An aspartate on a helix, shortly before the chain turns into a loop, lies at the centre of this site on a DUF3860 domain-containing protein from a Nitrosopumilales archaeon. The binder is an antibody Fv, with its heavy and light chains each numbered sequentially. Every structure and outcome here comes from computer prediction, and no binding has been measured.

Target sequence: MANDKTADIQARIETLLKGEPLKSYSKEEIIDKLSDSYPNMEVERMLGEMEVSSSMTNSQSHVDSTCRGGTVYFQWR

Starting design: VH: EVQLQQSGPELVKPGASVKMSCKASGYTFTDYGMHWVKQKPGQGLEWIGYINLPEDDTKYNEKFKGKATLTSDKSSSTAYMELSSLTSEDSAVYYCARFPGGYYWGQGTLVTVSA VL: DIVMTQSPATLSVTPGDRVSLSCRASQSVRSFLHWYRQKSHESPRLLIKYATSLASGIPSRFSGSGSGSDFTLSINSVEPEDVGVYYCQNNLDQRYTFGSGTKLEIK

Modelled complex:
């Protein structure tokens, strides 16, 4: 695995979302929650990847992303 | 209500060490890291470092490596900073803060290093 | 380390004036820039997070703009309670630095 930190970041985001599955989190809320654990740039990059993955036609992701009023939100499904 | 209550002022001699505390209440202590910030009288803010909870991982501003040591006691929801080998340059107010954003700050601990 | 430079160092204004405070970073911090106000003998208080997001309980006369390396804090009608020192701070890459500060005074 080329970057264990990347997998760790995704797992932490998923843990956050899974802990409150009825809440939609904005990108900023997620970055804010994780900023003491990971560089903000890396969390932002991972959220971009998760957004793309969740929008694919045949996605098996447990993470939904939606855009409301220009803000991207993430939620556990 | 989130509160960060810091220990009282310290008057210490050069070469000594001091350990100050920051007791957190009103939130789950292990959900957030604790940051420490130095402010010399009449001067700006200088970030010292943080302790990330629950793992107690620390990161320091290079300037403070070897000067400051950050620890925590989860059973009492208290973060600590120890300053070693004190000089007059260490005389300052020291804040604890819950980052990111520094939304909650303690009231500050005044350290005066006097021969 | 990223150097945060604020200008002007001191700003003297009349109540009701619109003011703008500048913060420049020595390299891009993207949007990971925050603004604080510190009143005399008090702890700092967050005003703006992530360059543009107004913090809870902060009056709407405060706003933030910019991205990358140039940022502005605006107060659209200064009030006497706004006296204090304003700091910008970045947390781009777990490198936490504060700007030099801008002191806001009322004439």
């Amino acid at each position: 695995m080329a970057n264990d930190k990347t997998a760790d970041i995704q797992a932490r985001i998923e843990t956050l979302l899974k802990g409150e599955p009825l809440k939609s989190y904005s990108k900023e809320e997620i970055i804010d929650k994780l900023s003491d654990s990971y560089p903000n740039m890396e969390v932002e990059r991972m959220l971009g990847e998760m957004e793309v993955s969740s929008s694919m036609t045949n996605s098996q992701s447990h993470v939904d992303s939606t855009c409301r009023g220009g803000t991207v939100y993430f939620q556990w499904r | 209500e989130v509160q960060l209550q810091q220990s009282g002022p310290e008057l210490v001699k050069p070469g000594a060490s001091v350990k100050m505390s920051c007791k957190a209440s009103g939130y789950t202590f292990t959900d957030y890291g604790m940051h420490w910030v130095k402010q010399k009288p009449g001067q700006g803010l200088e970030w010292i470092g943080y302790i990330n909870l629950p793992e107690d991982d620390t990161k320091y501003n290079e300037k403070f490596k070897g000067k400051a040591t950050l620890t925590s006691d989860k059973s009492s929801s208290t973060a600590y900073m120890e300053l070693s080998s004190l000089t007059s340059e260490d005389s300052a107010v020291y804040y604890c803060a819950r980052f990111p954003g520094g939304y909650y700050w303690g009231q500050g601990t005044l350290v005066t290093v006097s021969a | 380390d990223i150097v945060m430079t604020q200008s002007p160092a001191t700003l003297s204004v009349t109540p009701g004036d619109r003011v703008s405070l500048s913060c420049r970073a020595s390299q891009s911090v993207r949007s990971f820039l925050h603004w604080y106000r510190q009143k005399s003998h008090e702890s700092p208080r967050l005003l703006i997070k992530y360059a543009t997001s107004l913090a809870s309980g902060i009056p709407s006369r405060f706003s933030g703009s910019g991205s990358g390396s140039d940022f502005t804090l605006s107060i659209n009608s200064v009030e006497p309670e706004d006296v204090g020192v304003y700091y910008c701070q970045n947390n781009l890459d777990q490198r936490y630095t504060f700007g030099s500060g801008t002191k806001l005074e009322i004439k």

That aspartate is the target's Asp36. Glu28, Ile31, Asp32, Lys33, Ser35 and Ser37 share its helix, Tyr38 and Pro39 form the loop, and Asn40, Met41 and Glu44 lie in the next helix. Each variant is compared with the working design, the best one so far, beginning with the starting design.

What does heavy p.Gly33Ser do in CDR-H1?

Prediction: It is predicted to weaken binding greatly. Heavy Gly33 hydrogen-bonds to the target's Asp36 through its backbone, whereas the serine variant cannot be placed on the target with confidence. A backbone that comes this close may leave little room for a side chain.

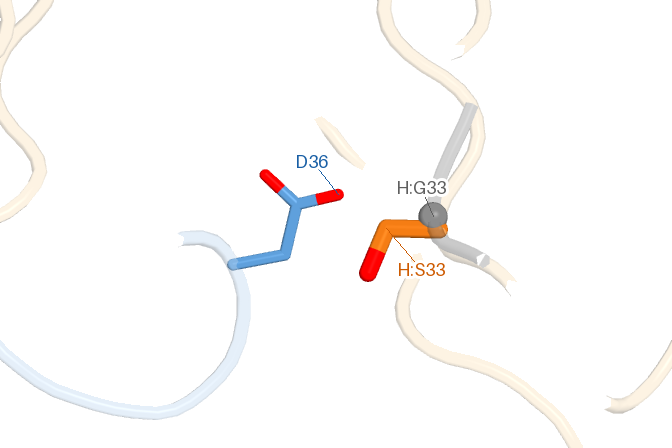
Heavy p.Gly33Ser is laid onto the earlier pose beside target Asp36, with the old residue in gray, the new in orange and the target in blue. The close-ups each come from a single predicted structure, whose polar contacts are dashed; the text goes by what most predictions agree on, which may be fewer bonds.

How does light p.Tyr96Ser fare in CDR-L3?

Prediction: This variant is predicted to bind far worse. The tyrosine hydrogen-bonds to the backbone of target Ser35, and with serine no reliable binding position emerges. Serine keeps a hydroxyl but lacks the ring, which suggests that bulk matters here.

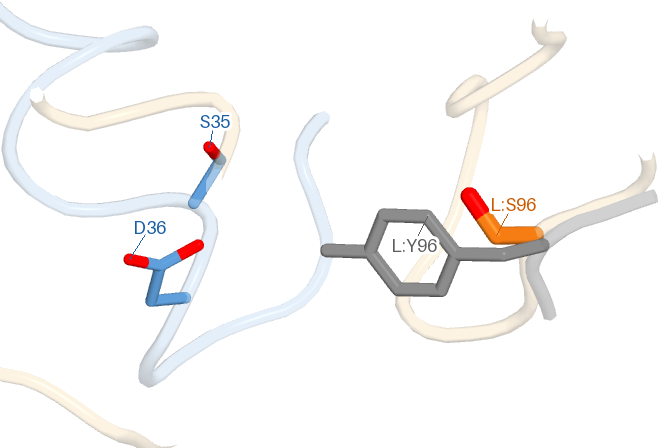
Light p.Tyr96Ser is shown with target Ser35 and Asp36.

What follows from combining light p.Phe32Tyr, p.Ser53Arg, p.Leu92Ile and p.Tyr96Asn, across all three light loops?

Prediction: The combination is predicted to be highly damaging. In the working design, light Phe32 rests against target Ile31, Asn40, Met41 and Glu44, and light Ser53 hydrogen-bonds to Glu28. Light Leu92 lies against Met41 and forms a backbone-to-backbone bond with Asn40, while light Tyr96 reaches Ser35. The variant's placement is too uncertain to show what replaces these contacts. Losing the ring at light 96 is a plausible cause, but no mutation can be singled out.

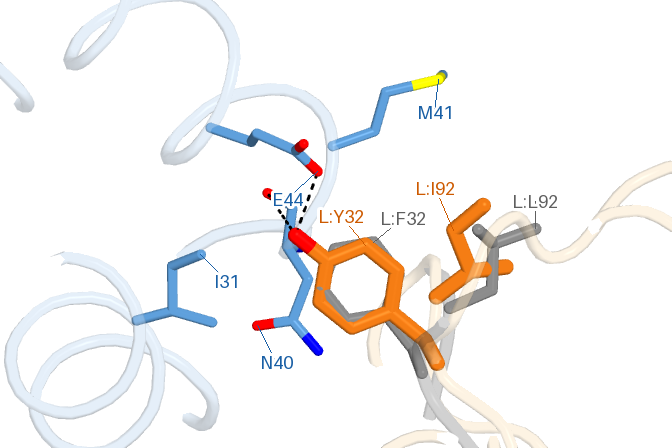
Light p.Phe32Tyr and p.Leu92Ile appear with target Ile31, Asn40, Met41 and Glu44.

What about light p.Arg30Tyr and p.Phe32Asn in CDR-L1, with p.Tyr50Lys in CDR-L2 and p.Leu92Tyr in CDR-L3?

Prediction: Together they are predicted to diminish binding sharply, and the model finds no convincing complex. Light Arg30 normally lies along target Met41 and forms a salt bridge with Glu44. Light Tyr50 covers Glu28, Ile31 and Asp32, hydrogen-bonding to the last. The variant gives up that positive partner for Glu44 and the rings at light 32 and 50, and it changes the leucine beside Met41. Any of these could contribute.

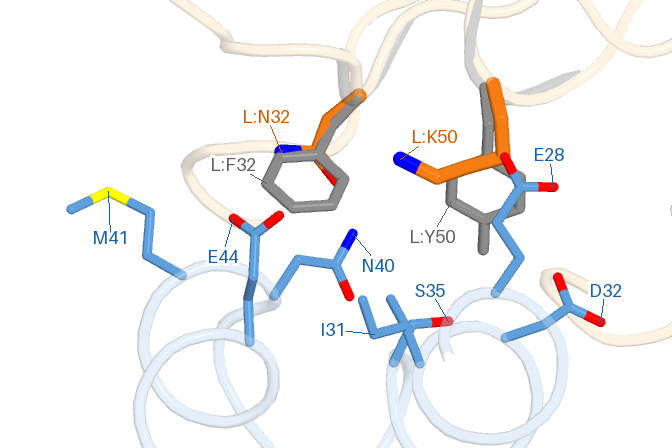
Light p.Tyr50Lys and p.Phe32Asn are laid onto the earlier pose near target Glu28, Ile31, Asp32, Ser35, Asn40, Met41 and Glu44.

How does the interface respond to light p.Asp93Phe in CDR-L3?

Prediction: The mutation is predicted to weaken binding severely. The aspartate sits against target Pro39, but the phenylalanine variant has no dependable fit. Although aromatic rings often stack well on proline, this spot may suit only a smaller, polar residue.

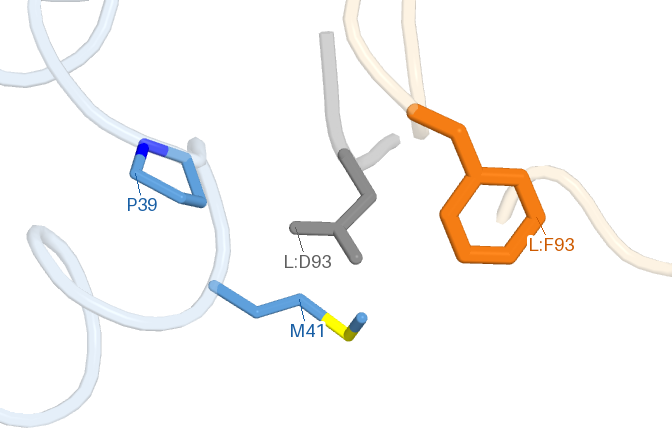
Light p.Asp93Phe is drawn with target Pro39 and Met41.

What happens with heavy p.Pro100Ser in CDR-H3?

Prediction: It is predicted to boost binding, and this variant becomes the working design. Proline rests against target Asp36, whereas serine lies against Asp32, a helical turn away. Replacing proline frees a backbone amide and loosens the loop, which may let it settle along this polar helix.

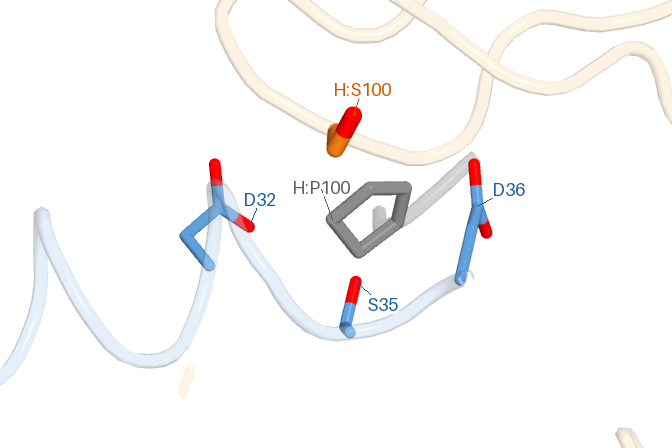
Heavy p.Pro100Ser is shown near target Asp32, Ser35 and Asp36.

With that serine in place, what does light p.Asn91Glu do in CDR-L3?

Prediction: The variant is predicted to bind much worse. Light Asn91 hydrogen-bonds to target Asn40 through both backbone and side chain, and glutamate leaves the complex without a trustworthy arrangement. Glutamate is longer, lacks the amide's donor group and brings negative charge to an acidic site, any of which might explain the loss.

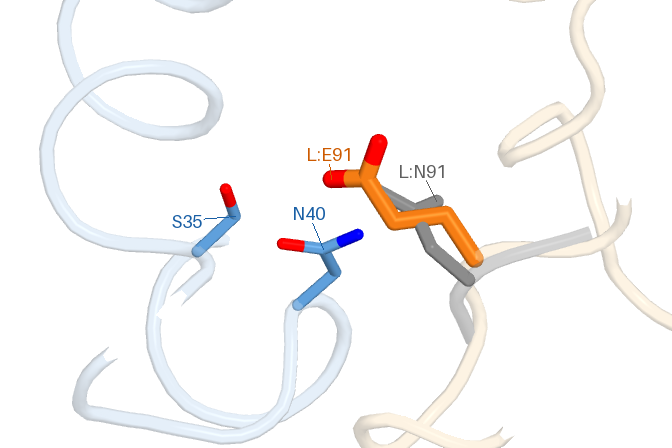
Light p.Asn91Glu is laid onto the earlier pose with target Ser35 and Asn40.

What is the effect of heavy p.Gly33Glu in CDR-H1?

Prediction: It is predicted to be very damaging. Where glycine offers its backbone to target Asp36, the glutamate variant yields no credible complex. Charge repulsion could play a part, but neutral serine also fares badly, so crowding is the simpler inference.

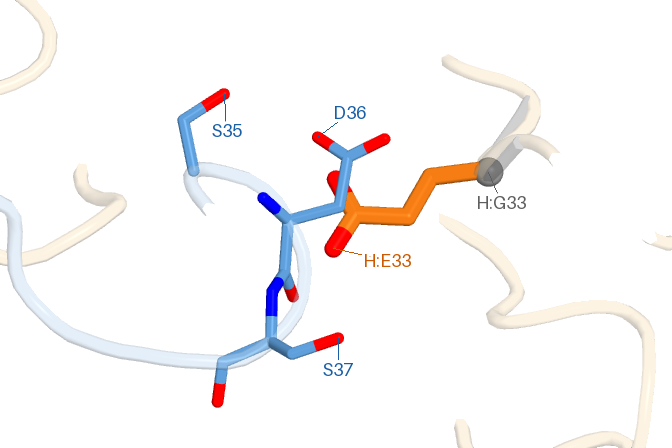
Heavy p.Gly33Glu is laid onto the earlier pose with target Ser35, Asp36 and Ser37.

And heavy p.Gly33Leu, a hydrophobic residue at the same position?

Prediction: This too is predicted to diminish binding greatly. Leucine keeps the backbone bond to target Asp36 and adds packing against it, but neighbouring hydrogen bonds disappear: heavy Tyr32 to target Lys33, heavy His35 to Asp36, and heavy Tyr50 to the Asp36 backbone. A side chain here seems to disturb the network around the aspartate.

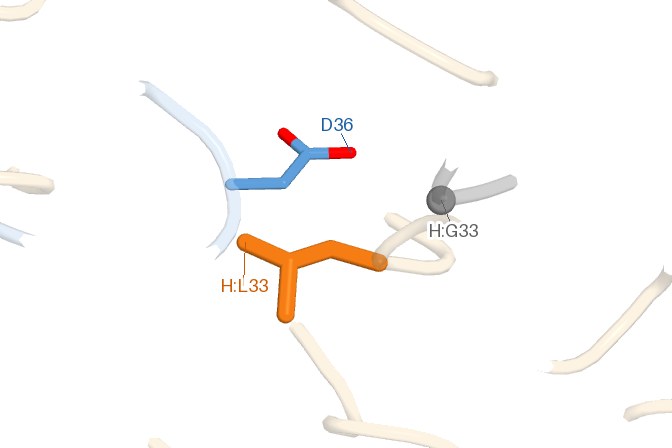
Heavy p.Gly33Leu appears beside target Asp36.

What comes of light p.Asp93Asn in CDR-L3?

Prediction: The mutation is predicted to strengthen binding and is carried forward. In the current working design, light Asp93 has no consistent contact with the target. Asparagine nestles against target Pro39 and Met41, bonds to Asn40 through its own backbone, and hydrogen-bonds to the backbone of Asn40 and Met41. Light Asn91 loses its side-chain bond to Asn40 in exchange. A neutral amide, able to donate as well as accept hydrogen bonds, probably suits this exposed backbone better than a carboxylate.

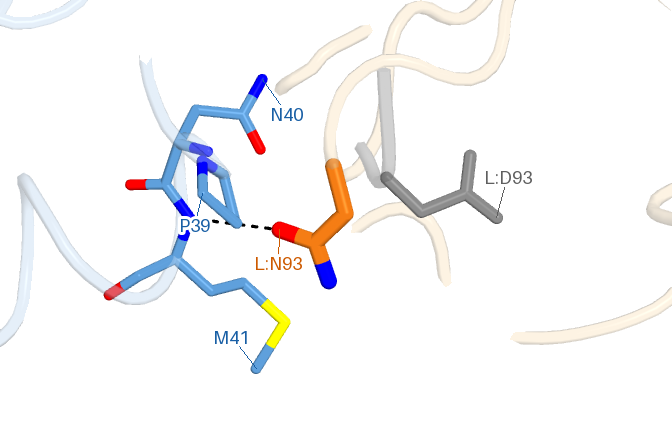
Light p.Asp93Asn is shown with target Pro39, Asn40 and Met41.

What if heavy p.Tyr50Phe in CDR-H2, heavy p.Ser100Gln and p.Gly101Glu in CDR-H3, and light p.Phe32Tyr in CDR-L1 come together?

Prediction: The set is predicted to be advantageous, and all four mutations join the working design. Heavy Phe50 still packs against target Asp36, though the tyrosine's bond to that residue's backbone is gone. At heavy 100, serine's hydrogen bond, by now to the backbone of target Asp32, gives way to one from glutamine to the Lys33 backbone, along with packing on Asp36. Heavy Glu101 keeps glycine's backbone bond to Asp32 and lies against Lys33, forming a salt bridge. Light Tyr32 retains phenylalanine's contact with Asn40, touches Met41 and hydrogen-bonds to Glu44.

The new polar pairings plausibly help, but the credit belongs to the group. Light p.Phe32Tyr also appears in an earlier, unfavorable combination, so its individual worth remains open.

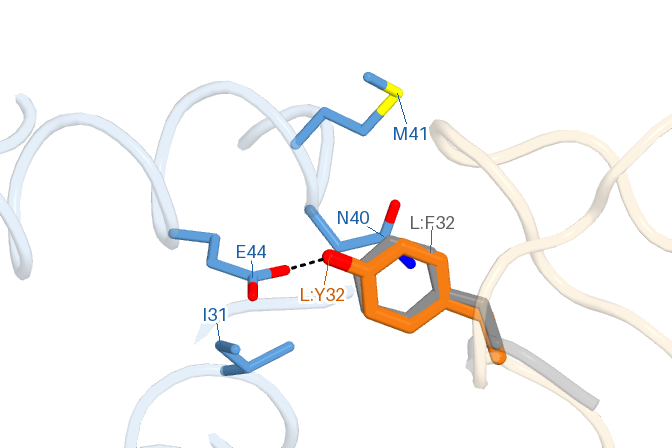
Light p.Phe32Tyr is drawn with target Ile31, Asn40, Met41 and Glu44.

How do heavy p.Asn52Ser in CDR-H2 and p.Gln100Ser in CDR-H3 fare alongside light p.Asp93's return through p.Asn93Asp, and light p.Gln94Asn, in CDR-L3?

Prediction: This variant is predicted to bind far worse. Heavy Asn52 packs on target Asp36 and hydrogen-bonds to its backbone and to Ser37, while serine hardly reaches either. Light Asp93 only grazes Met41, giving up asparagine's hold on Pro39, Asn40 and Met41. Heavy Ser100 keeps glutamine's contacts and adds a bond to the Asp32 backbone. Light Asn94 stays against Pro39 but trades glutamine's bond to the Asp36 backbone and packing on Tyr38 for bonds to the backbone of Ser35, Tyr38 and Asn40.

Elsewhere, the backbone of heavy Phe99 bonds to target Ser35, and light Lys49 gains a salt bridge with Asp32. These gains apparently cannot offset the losses. The reversal at light 93 is a likely contributor, given its earlier test alone.

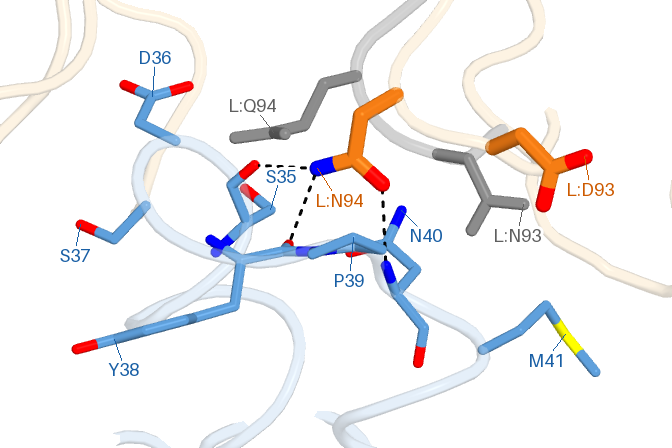
Light p.Gln94Asn and p.Asn93Asp are shown along target residues Ser35 through Met41.

What does light p.Tyr32Ser do in CDR-L1?

Prediction: It is predicted to weaken binding markedly. Tyrosine covers target Asn40 and Met41 and bonds to Glu44, whereas the serine variant has no well-defined place on the target. Since phenylalanine also serves here, the missing ring is the likely reason.

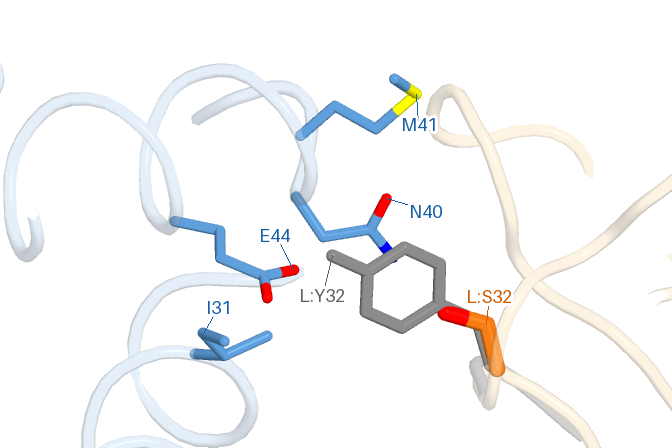
Light p.Tyr32Ser is laid onto the earlier pose with target Ile31, Asn40, Met41 and Glu44.

How does light p.Arg30Trp compare, in the same loop?

Prediction: It is predicted to diminish binding, though less drastically. Tryptophan keeps arginine's contact with target Met41 and leans on Glu44, but it cannot form the salt bridge. Light Asn93 also loses its hydrogen bonds to Asn40 and Met41, while light Asn91 regains its side-chain bond to Asn40. Extra packing seems a poor trade for the charge pair and the nearby bonds.

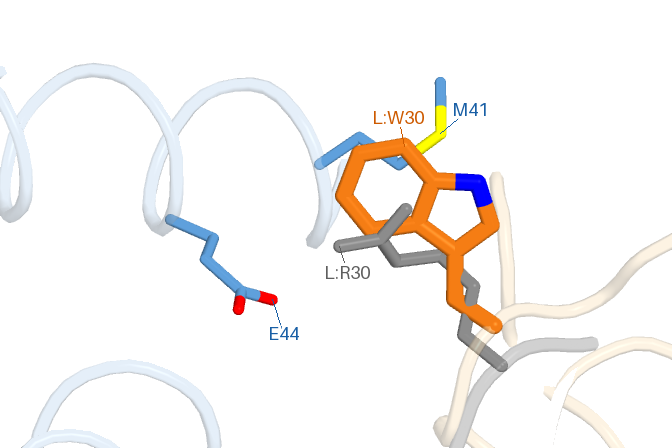
Light p.Arg30Trp appears with target Met41 and Glu44.

What happens with light p.Tyr96Phe in CDR-L3?

Prediction: The mutation is predicted to be tolerated, with binding about unchanged, and the working design keeps tyrosine. That tyrosine now hydrogen-bonds to target Asp36, which phenylalanine only brushes. Set beside the serine result, this suggests that the ring matters more than the hydroxyl, perhaps by supporting the surrounding loops.

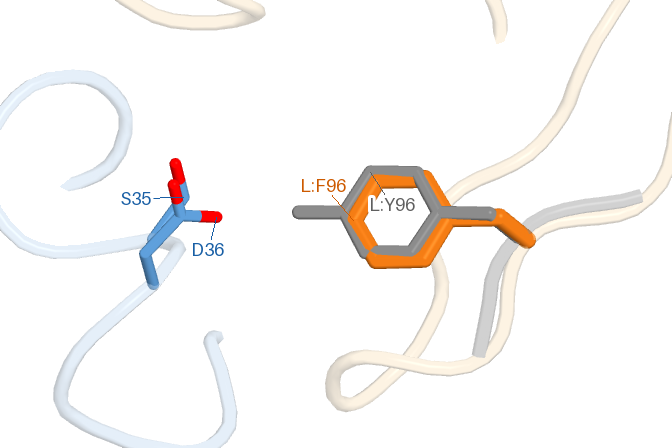
Light p.Tyr96Phe is shown with target Ser35 and Asp36.

The best design overall carries heavy p.Tyr50Phe, p.Pro100Gln and p.Gly101Glu, with light p.Phe32Tyr and p.Asp93Asn. It is predicted to bind far better than the starting design, and its interface is modelled with confidence.

Final design: VH: EVQLQQSGPELVKPGASVKMSCKASGYTFTDYGMHWVKQKPGQGLEWIGFINLPEDDTKYNEKFKGKATLTSDKSSSTAYMELSSLTSEDSAVYYCARFQEGYYWGQGTLVTVSA VL: DIVMTQSPATLSVTPGDRVSLSCRASQSVRSYLHWYRQKSHESPRLLIKYATSLASGIPSRFSGSGSGSDFTLSINSVEPEDVGVYYCQNNLNQRYTFGSGTKLEIK

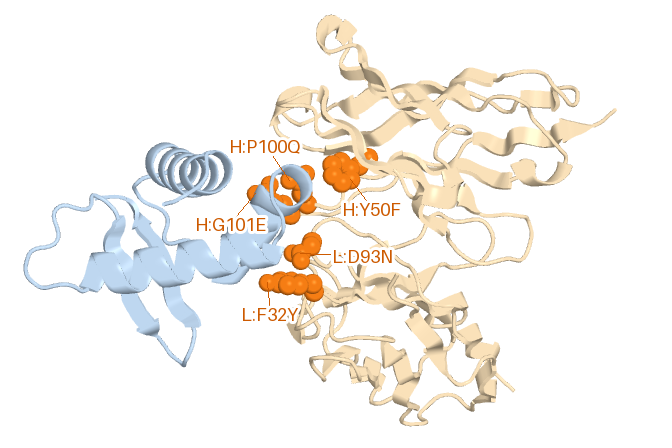
The final complex is shown with the target in pale blue, the binder in pale orange and the side chains that differ from the start as orange spheres.

What, then, does this target want from a binder? The predictions favor a close, largely polar enclosure for its Asp36, built from heavy His35, Phe50, Asn52 and Gln100 and light Gln94 and Tyr96. Within it, they favor glycine at heavy 33 and an aromatic ring at light 96. Along the same helix, target Lys33 pairs with heavy Tyr32 and Glu101, Asp32 with heavy Tyr103 and light Tyr50, and Glu28 with light Ser53, although these side chains are not tested individually.

From target Pro39 to Glu44, the predictions favor small neutral amides at light 91 and 93, an aromatic ring at light 32, and arginine at light 30 to meet Glu44. They disfavor side chains at heavy 33, proline at heavy 100, acids at light 91 and 93, a bulky ring at light 93, shrinking light 32 or 96 to serine, and trading the charge at light 30 for bulk.